The target was a DUF1801 domain-containing protein from Mycoplasmatota.

Target sequence: MPKEGIFYMVEEKTPEGIRHDLHYANKQIIPLQQSCLKFLNELCIAHLTTLKGRLDAIRLRFNLHKNIPIYISPCLVLMTVKAGNKKYYLNYYKIAETKNLGKGKTLIAFVDGNSLILDVSITVLQNRIKTVERLLKEGPF

Starting minibinder sequence: MKTKDEKELEELRKKMSRMDELALEKAGDDMVKGEIHRLHLEYSRRAEKNKINAKEFRKMFKEFLKELREILKGNEELDKEAEKVEKEL

In silico complex, binder last:
Amino acid sequence: MPKEGIFYMVEEKTPEGIRHDLHYANKQIIPLQQSCLKFLNELCIAHLTTLKGRLDAIRLRFNLHKNIPIYISPCLVLMTVKAGNKKYYLNYYKIAETKNLGKGKTLIAFVDGNSLILDVSITVLQNRIKTVERLLKEGPF
Amino acid sequence: MKTKDEKELEELRKKMSRMDELALEKAGDDMVKGEIHRLHLEYSRRAEKNKINAKEFRKMFKEFLKELREILKGNEELDKEAEKVEKEL
Repeated sequence: MPKEGIFYMVEEKTPEGIRHDLHYANKQIIPLQQSCLKFLNELCIAHLTTLKGRLDAIRLRFNLHKNIPIYISPCLVLMTVKAGNKKYYLNYYKIAETKNLGKGKTLIAFVDGNSLILDVSITVLQNRIKTVERLLKEGPF
Repeated sequence: MKTKDEKELEELRKKMSRMDELALEKAGDDMVKGEIHRLHLEYSRRAEKNKINAKEFRKMFKEFLKELREILKGNEELDKEAEKVEKEL
């Protein structure tokens, strides 16, 4: 399964436990057999690195302290956003637009025309996007 | 209730996304895939920011196809599909 098809991943706390879902191209939703972080770490291990190592390097090089972008490849950079009982890992390259819906809600328009409504302010999302764009502009990528 | 223009825009975005997927499938490495992603993202964001209508989207889509073919210059399957899609625009 090519990583460039990943639109986002979501970790959801439910009464039955924590669900980890992968939202993939063509509106496919794939339940993960492991946590989102373990899945991402396996992608890093395939390139002889670790997720922690990558996050530590970005933190130190860019003097970032929280909500550090997860750089996997030139085709997959994830931003983390917590909204209620859900934690999202959003692929920067799939986000065409963010729209303020008011009342602390934001709509994400993806590049394929699909959308996602998050219980988070547009400012939070826009700050995440700006951080990724700084990383991509100033980094050795 | 979606307007006729909004329905056409939805279909055009799906077509552009399918062309992106084909190009990614034909790309040989992650660096080329990154170029394709950035191109698709640039055009998608331009369309959303400027709130372009279906007519403007079709014009932009033709430009997208031209640039996409330059990234994968010499790929016959991509060229054939791009020509087919362009005729439908």

All structures and changes in binding described here were predicted by computation, and none was confirmed by measurement.

Round 1 combined R38F, S44E and R45L in the binder's second helix. Arg38 had rested on the target's Tyr93 and Ser44 on its Val111. Arg45 had lain against the target's Tyr92 and Ala96, hydrogen-bonded to Tyr92 and the Ile95 backbone, and formed a salt bridge with Glu133. Predicted affinity was far lower than for the starting design, and the variant could not be placed reliably on the target. Leucine cannot make the polar bonds of Arg45, a plausible cost, although any of the three substitutions could have contributed.

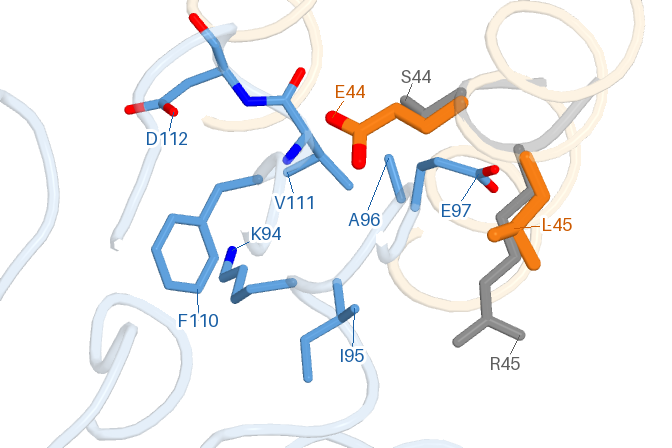
R45L and S44E laid onto the earlier pose near the target's Ile95, Ala96 and Val111, with old side chains gray, new ones orange and target residues blue. In every panel, a dashed line is a polar contact in that particular model; only those that persist from model to model count as bonds in the text.

In round 2, S17A removed the hydroxyl from a first-helix serine that touched Asp112, in a loop of the target. Predicted affinity was lower. Alanine kept the contact, so the carboxylate may simply have preferred a small polar neighbor to a methyl group.

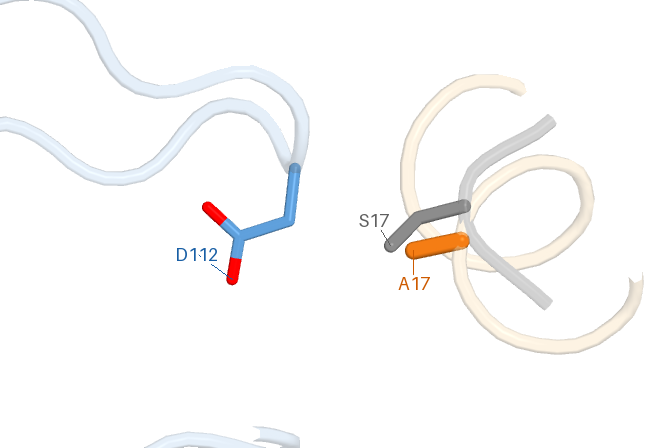
S17A beside the target's Asp112.

Round 3 replaced the same serine with arginine, S17R, offering the target's Asp112 an opposite charge. The result was a much lower predicted affinity, with no dependable model of the complex. A space that suited serine may have been too tight for so long a side chain, whatever its charge.

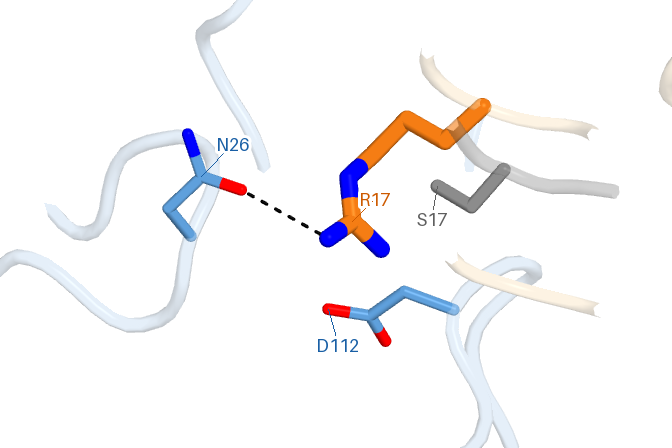
S17R with the target's Asn26 and Asp112.

Round 4 brought together D20E in the first helix with M31E and H40Y in the second. Asp20 had only grazed the target's Lys94, while Met31 had leaned on its Pro74 and His40 on its Val111. Predicted affinity fell far below that of the running best, still the starting design, and the binding arrangement became uncertain. A charge beside proline or a larger ring against valine could each have disturbed a nonpolar contact.

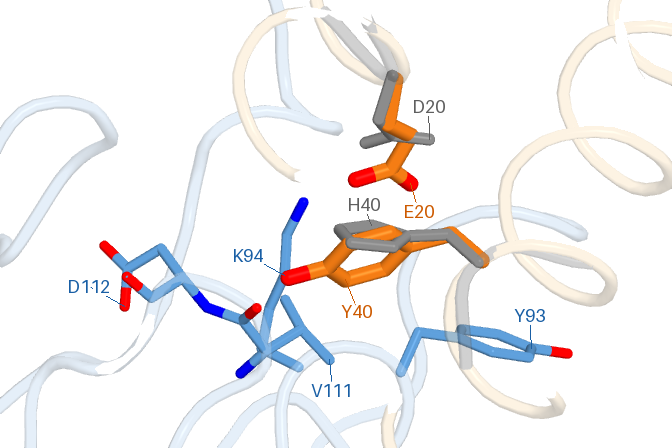
H40Y and D20E laid onto the earlier pose, with the target's Tyr93, Lys94, Val111 and Asp112.

Round 5 tested D20E alone, lengthening the acid that lay just within reach of the target's Lys94. Predicted affinity was essentially unchanged, and the substitution was not kept. Glu20 formed a salt bridge with Lys94, while the binder's Glu48 sat close to the like charge of the target's Glu97. The new bridge evidently brought little net benefit, but the result pointed to M31E, H40Y or the combination as the trouble in round 4.

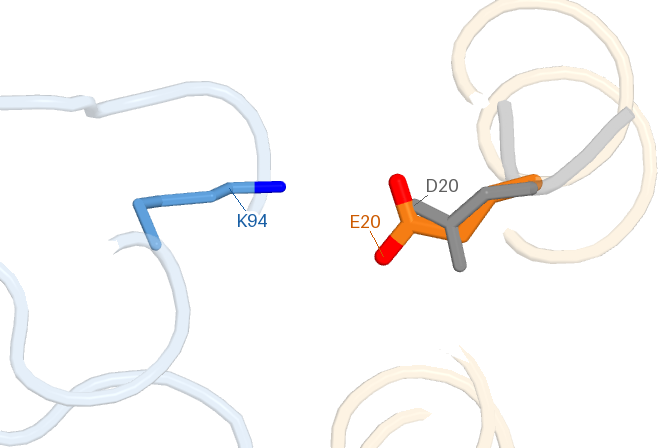
D20E with the target's Lys94.

In round 6, E10N neutralized a first-helix glutamate that had no lasting contact with the target. Predicted affinity was higher, and this variant became the running best. Asn10 also stayed clear of the target, though the binder's Asp20 now formed a salt bridge with the target's Lys94. A similar bridge had not helped in round 5, so the contacts did not explain the gain well.

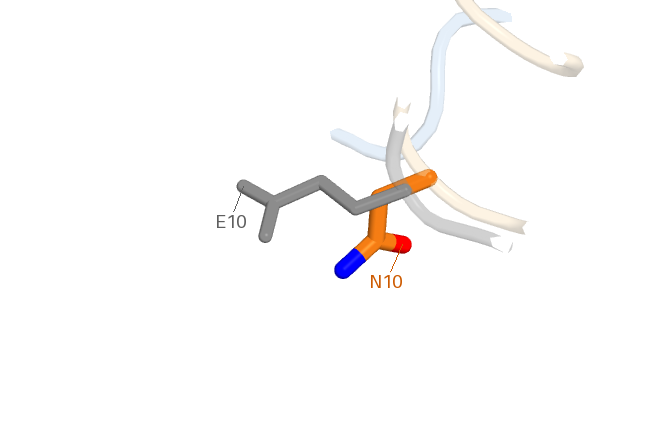
E10N, with no target residue near enough to be drawn.

Round 7 made H37Q in the second helix, where the histidine had fitted against the target's Glu4, Cys75 and Tyr93 and hydrogen-bonded to the Cys75 backbone. Predicted affinity dropped steeply, and no trustworthy binding position emerged. Glutamine can also donate hydrogen bonds, but in this version of the binder its flexible chain may not have made up for the lost ring.

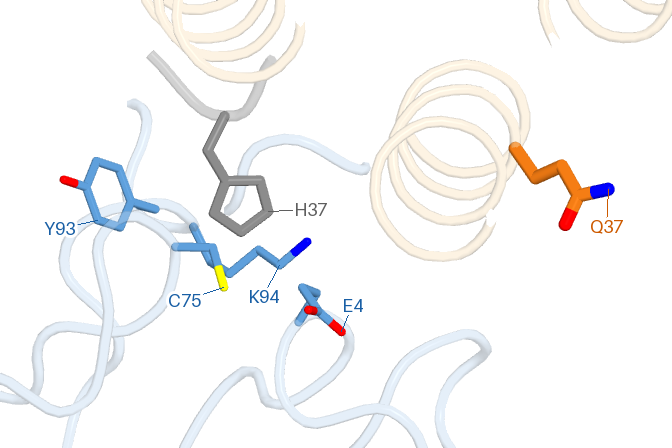
H37Q laid onto the earlier pose among the target's Glu4, Cys75, Tyr93 and Lys94.

The substitution in round 8 was D30V. Asp30, in the second helix, had formed a salt bridge with the target's Lys3 and touched Pro74, while lying near the like charge of Glu4. The variant had far lower predicted affinity and could not be positioned with confidence. The pairing with Lys3 probably mattered more than any repulsion from Glu4, and branched valine is also a poor helix former.

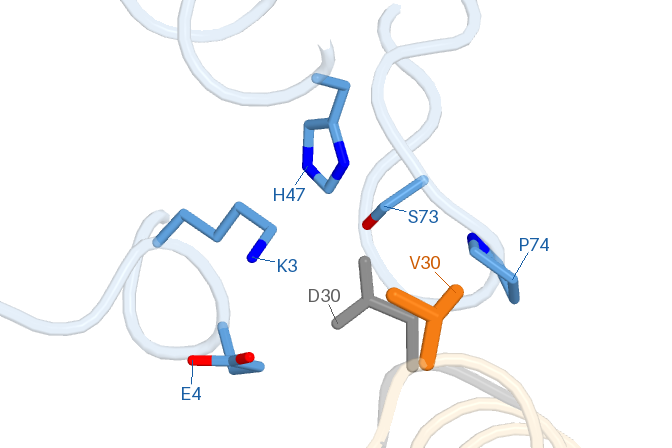
D30V laid onto the earlier pose near the target's Lys3, Glu4, Ser73 and Pro74.

Round 9 trimmed away the second-helix ring that had covered the target's Val111, with H40A. Predicted affinity was much lower, and the model no longer settled on a clear complex. Alanine was probably too short to shield the valine. Round 4 had included tyrosine here, but its other substitutions left open whether a different ring could serve.

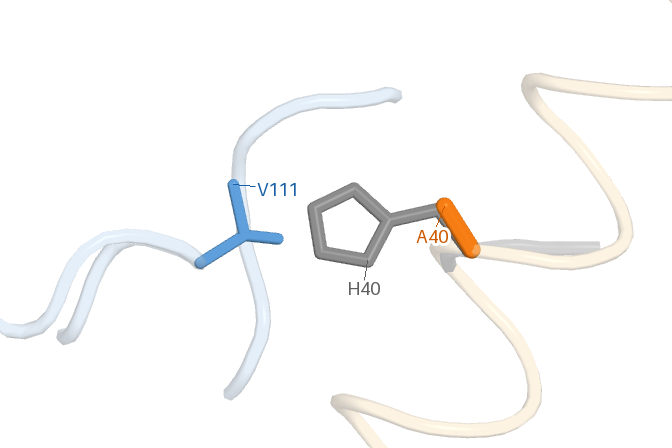
H40A with the target's Val111.

Round 10 reversed a charge farther along the second helix with E48R. Glu48 had paired with the target's Lys99 in the starting design, but in the running best it lay against Glu97, acid beside acid. Predicted affinity was far higher, and E48R joined E10N in the running best. Arg48 formed a salt bridge with Glu97 and stretched across the target's Ala96 and Ala109, all in strands. Turning repulsion into attraction while covering small nonpolar residues probably outweighed its closeness to the positive Lys99.

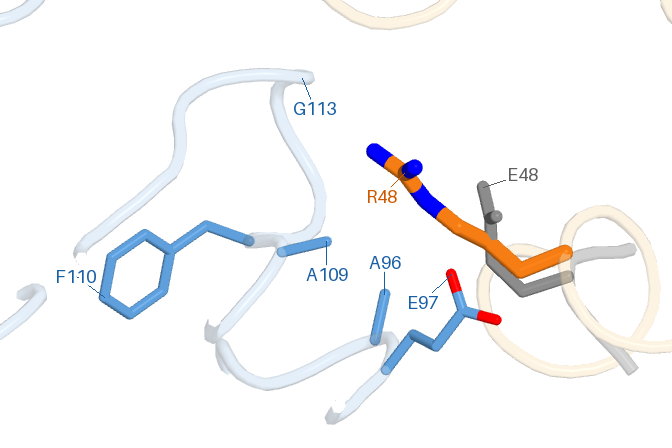
E48R with the target's Ala96, Glu97 and Ala109.

In round 11, D30M put a flexible, uncharged chain in place of the aspartate that paired with the target's Lys3 and touched Pro74. This gave a lower predicted affinity. Met30 lay against the target's Ser73 and Pro74, but the salt bridge was gone, and the binder's His37 lost touch with the target's Glu4. As with valine, a nonpolar side chain seemed a poor trade for the charge pair.

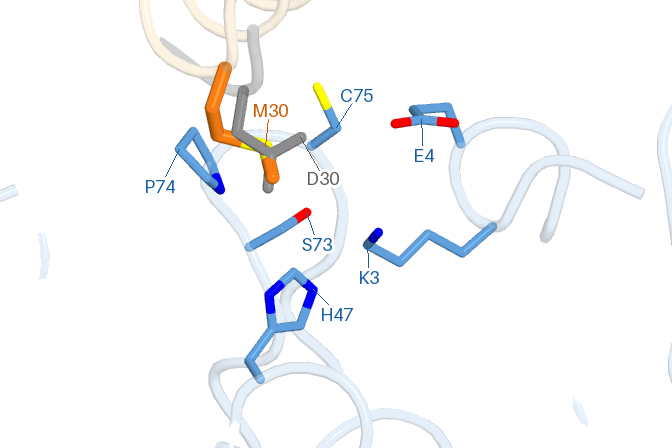
D30M with the target's Lys3, Glu4, Ser73 and Pro74.

Round 12 combined D30M with S44G and R45L. The original residues had engaged the target at Lys3 and Pro74, at Val111, and at Tyr92, Ile95, Ala96 and Glu133, respectively. Predicted affinity was far lower, and the binder's placement was unresolved. Since D30M alone had cost less, the other substitutions probably added harm. Glycine tends to loosen a helix and leucine again removed the polar bonds of Arg45, but their effects could not be separated.

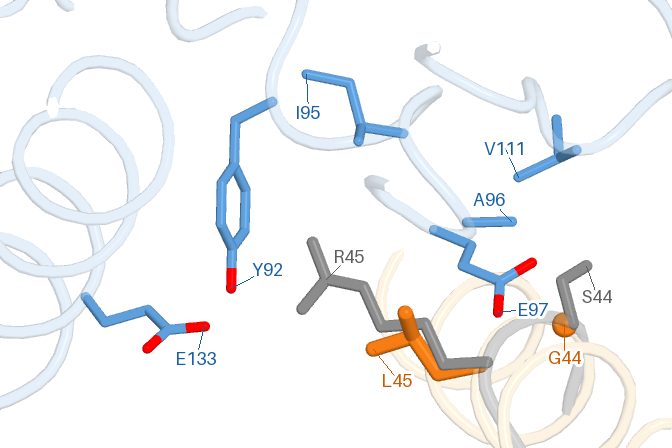
R45L and S44G laid onto the earlier pose near the target's Tyr92, Ile95, Val111 and Glu133.

Round 13 introduced L24F, L41M and S44H. Leu24, in the first helix, had touched the target's Glu4, while in the second Leu41 had nestled against the target's Tyr92 and Tyr93, and Ser44 against its Val111. Much lower predicted affinity followed, without a reliable bound structure. Longer or bulkier side chains may have crowded a close-fitting surface, though no single substitution could be blamed.

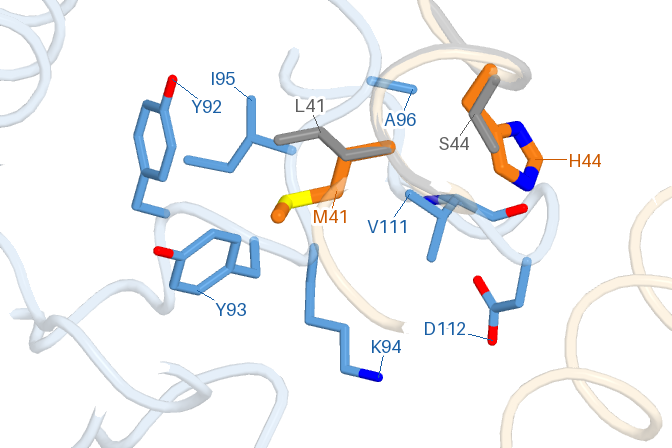
L41M and S44H laid onto the earlier pose near the target's Tyr92, Tyr93 and Val111.

Round 14 made K2L, E35K and H37Q. Neither Lys2, in the binder's opening loop, nor Glu35, in its second helix, had held a contact with the target, whereas His37 had lain against the target's Glu4, Cys75 and Tyr93. Predicted affinity was higher, and all three substitutions entered the running best. Gln37 touched Cys75 and Tyr93 and hydrogen-bonded to the Cys75 backbone and Lys94, while the binder's Met31 regained contact with the target's Pro74. Leu2 and Lys35 remained off the interface.

The same H37Q had fared badly in round 7, so its effect apparently depended on the rest of the binder. Arg48, acquired in between, may have anchored the helix enough for glutamine to make its bonds, or the two accompanying substitutions may have helped indirectly. The gain belonged to the set.

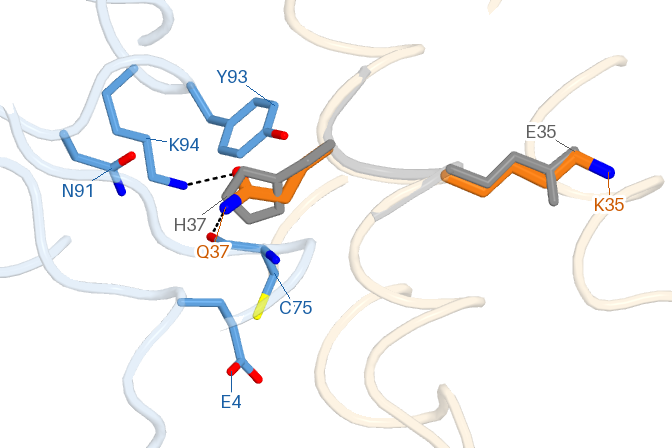
H37Q and E35K with the target's Cys75, Asn91, Tyr93 and Lys94.

In round 15, R38M removed the charge from a second-helix side chain resting on the target's Tyr93. Predicted affinity hardly moved, and the running best stood. Met38 preserved the contact, suggesting that the positive charge was dispensable. Elsewhere, the binder's Asp30 gained a hydrogen bond to the target's Ser73 and contact with Cys75, while the binder's Glu21 lost a hydrogen bond to the target's Asn26.

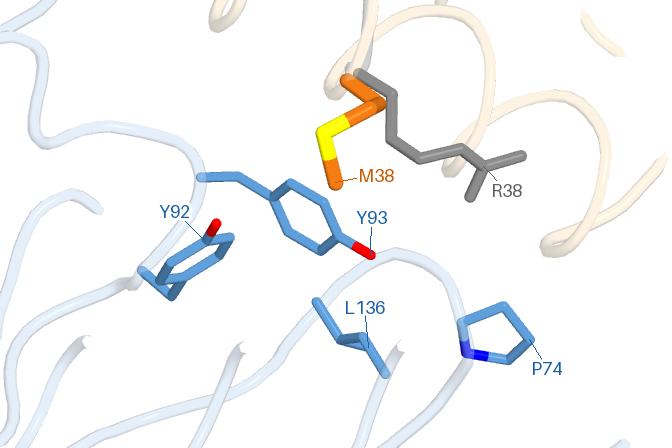
R38M with the target's Pro74, Tyr92 and Tyr93.

Round 16 grouped R18A, R38Q and S44A. Arg18, in the first helix, had no persistent partner on the target, while Arg38 and Ser44 had met the target's Tyr93 and Val111, respectively. Predicted affinity stayed about level, and none was carried forward. Gln38 only brushed Tyr92 and Tyr93, Ala44 kept the Val111 contact, and the binder's Asp30 again gained the target's Ser73 and Cys75. Unless opposing effects cancelled, position 38 was forgiving and position 44 did not need its hydroxyl.

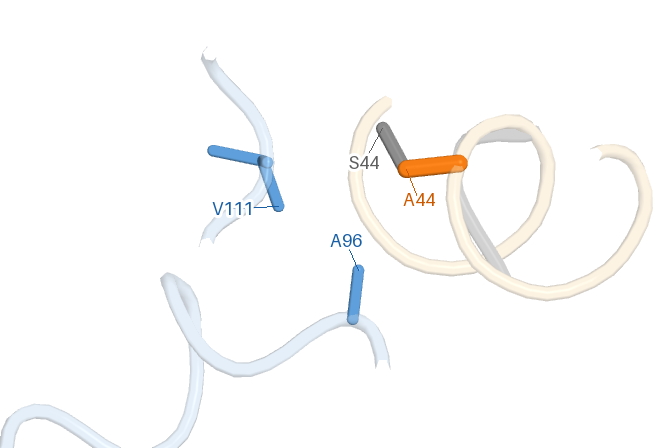
S44A with the target's Ala96 and Val111.

Round 17 applied D30R to the aspartate that bridged to the target's Lys3 and touched Pro74. Predicted affinity was far lower, and the model gave no credible placement. Arginine would have set a positive charge near Lys3. Together with valine and methionine, it supported the inference that this site favored an acid.

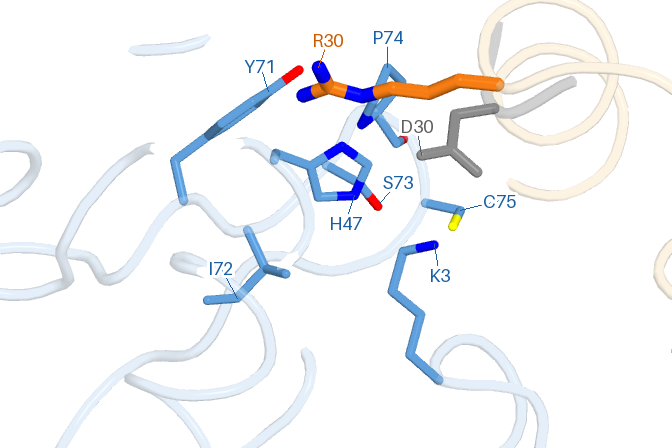
D30R laid onto the earlier pose near the target's Lys3, His47, Ser73 and Pro74.

In round 18, K14R exchanged one basic residue for another in the first helix, where the lysine had made only glancing contact with the target's Asp112. There was no appreciable change in predicted affinity, and lysine was retained. Arg14 sat near the like charge of the target's Lys27, and a salt bridge reappeared between the binder's Asp20 and the target's Lys94. These peripheral effects may have been small or offsetting.

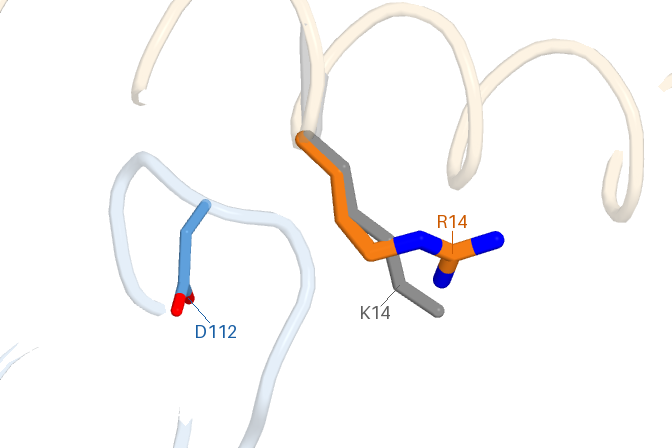
K14R with the target's Asp112.

Round 19 made R48M, replacing the arginine that spanned the target's Ala96, Glu97 and Ala109 and paired with Glu97. Predicted affinity was lower, so arginine stayed. Methionine touched the same residues but could not form the salt bridge, suggesting that the charge contributed beyond surface coverage alone.

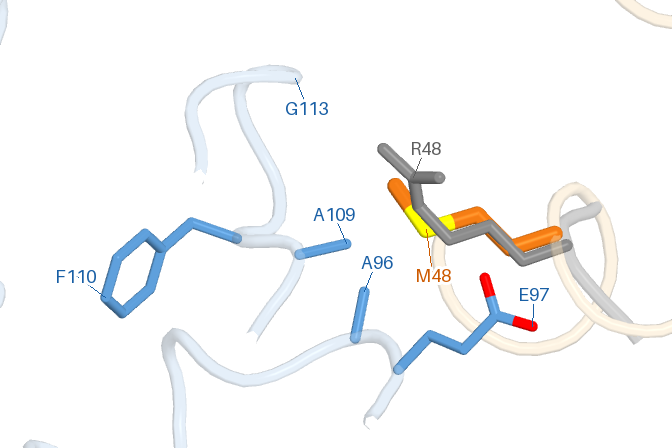
R48M with the target's Ala96, Glu97 and Ala109.

The best design overall was that of round 14, carrying K2L, E10N, E35K, H37Q and E48R. It had a confidently modelled interface and far higher predicted affinity than the start.

Final minibinder sequence: MLTKDEKELNELRKKMSRMDELALEKAGDDMVKGKIQRLHLEYSRRARKNKINAKEFRKMFKEFLKELREILKGNEELDKEAEKVEKEL

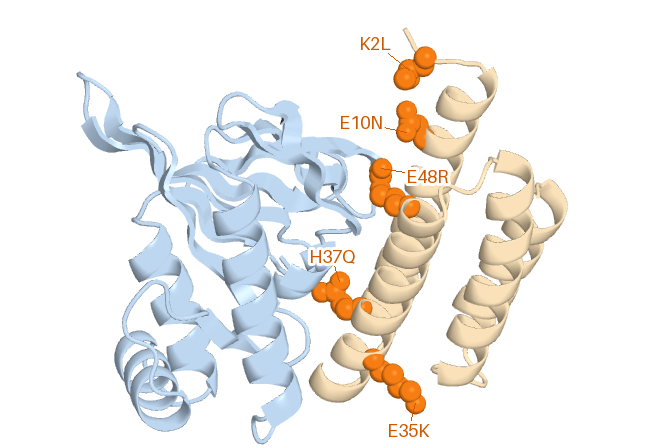
The final complex, with the target pale blue, the binder pale orange and side chains that differ from the start as orange spheres.

Against this target, the predictions favored a binder whose second helix carried matched charges at both ends of its contact surface: aspartate at position 30 for the target's Lys3, and arginine at 48 for its Glu97 and neighboring alanines. Between them, they favored keeping His40 over the target's Val111 and a small residue, serine or alanine, at 44. Binder position 37 suited a hydrogen-bond donor for the target's Cys75 backbone, with glutamine favored only in the later sequence context. The binder's Leu41, against the target's tyrosines, and Arg45, with its polar network, appeared worth preserving, although neither was changed alone. In the first helix, serine was preferred at 17, facing the target's Asp112, while binder positions 14, 20 and 38 tolerated the modest changes tested late or singly.

The predictions argued against removing or reversing the charge at binder position 30, placing an acid or an uncharged chain at 48, shrinking 40 to alanine, or putting alanine or arginine at 17. An added salt bridge to the target's Lys94 did not by itself bring higher predicted affinity.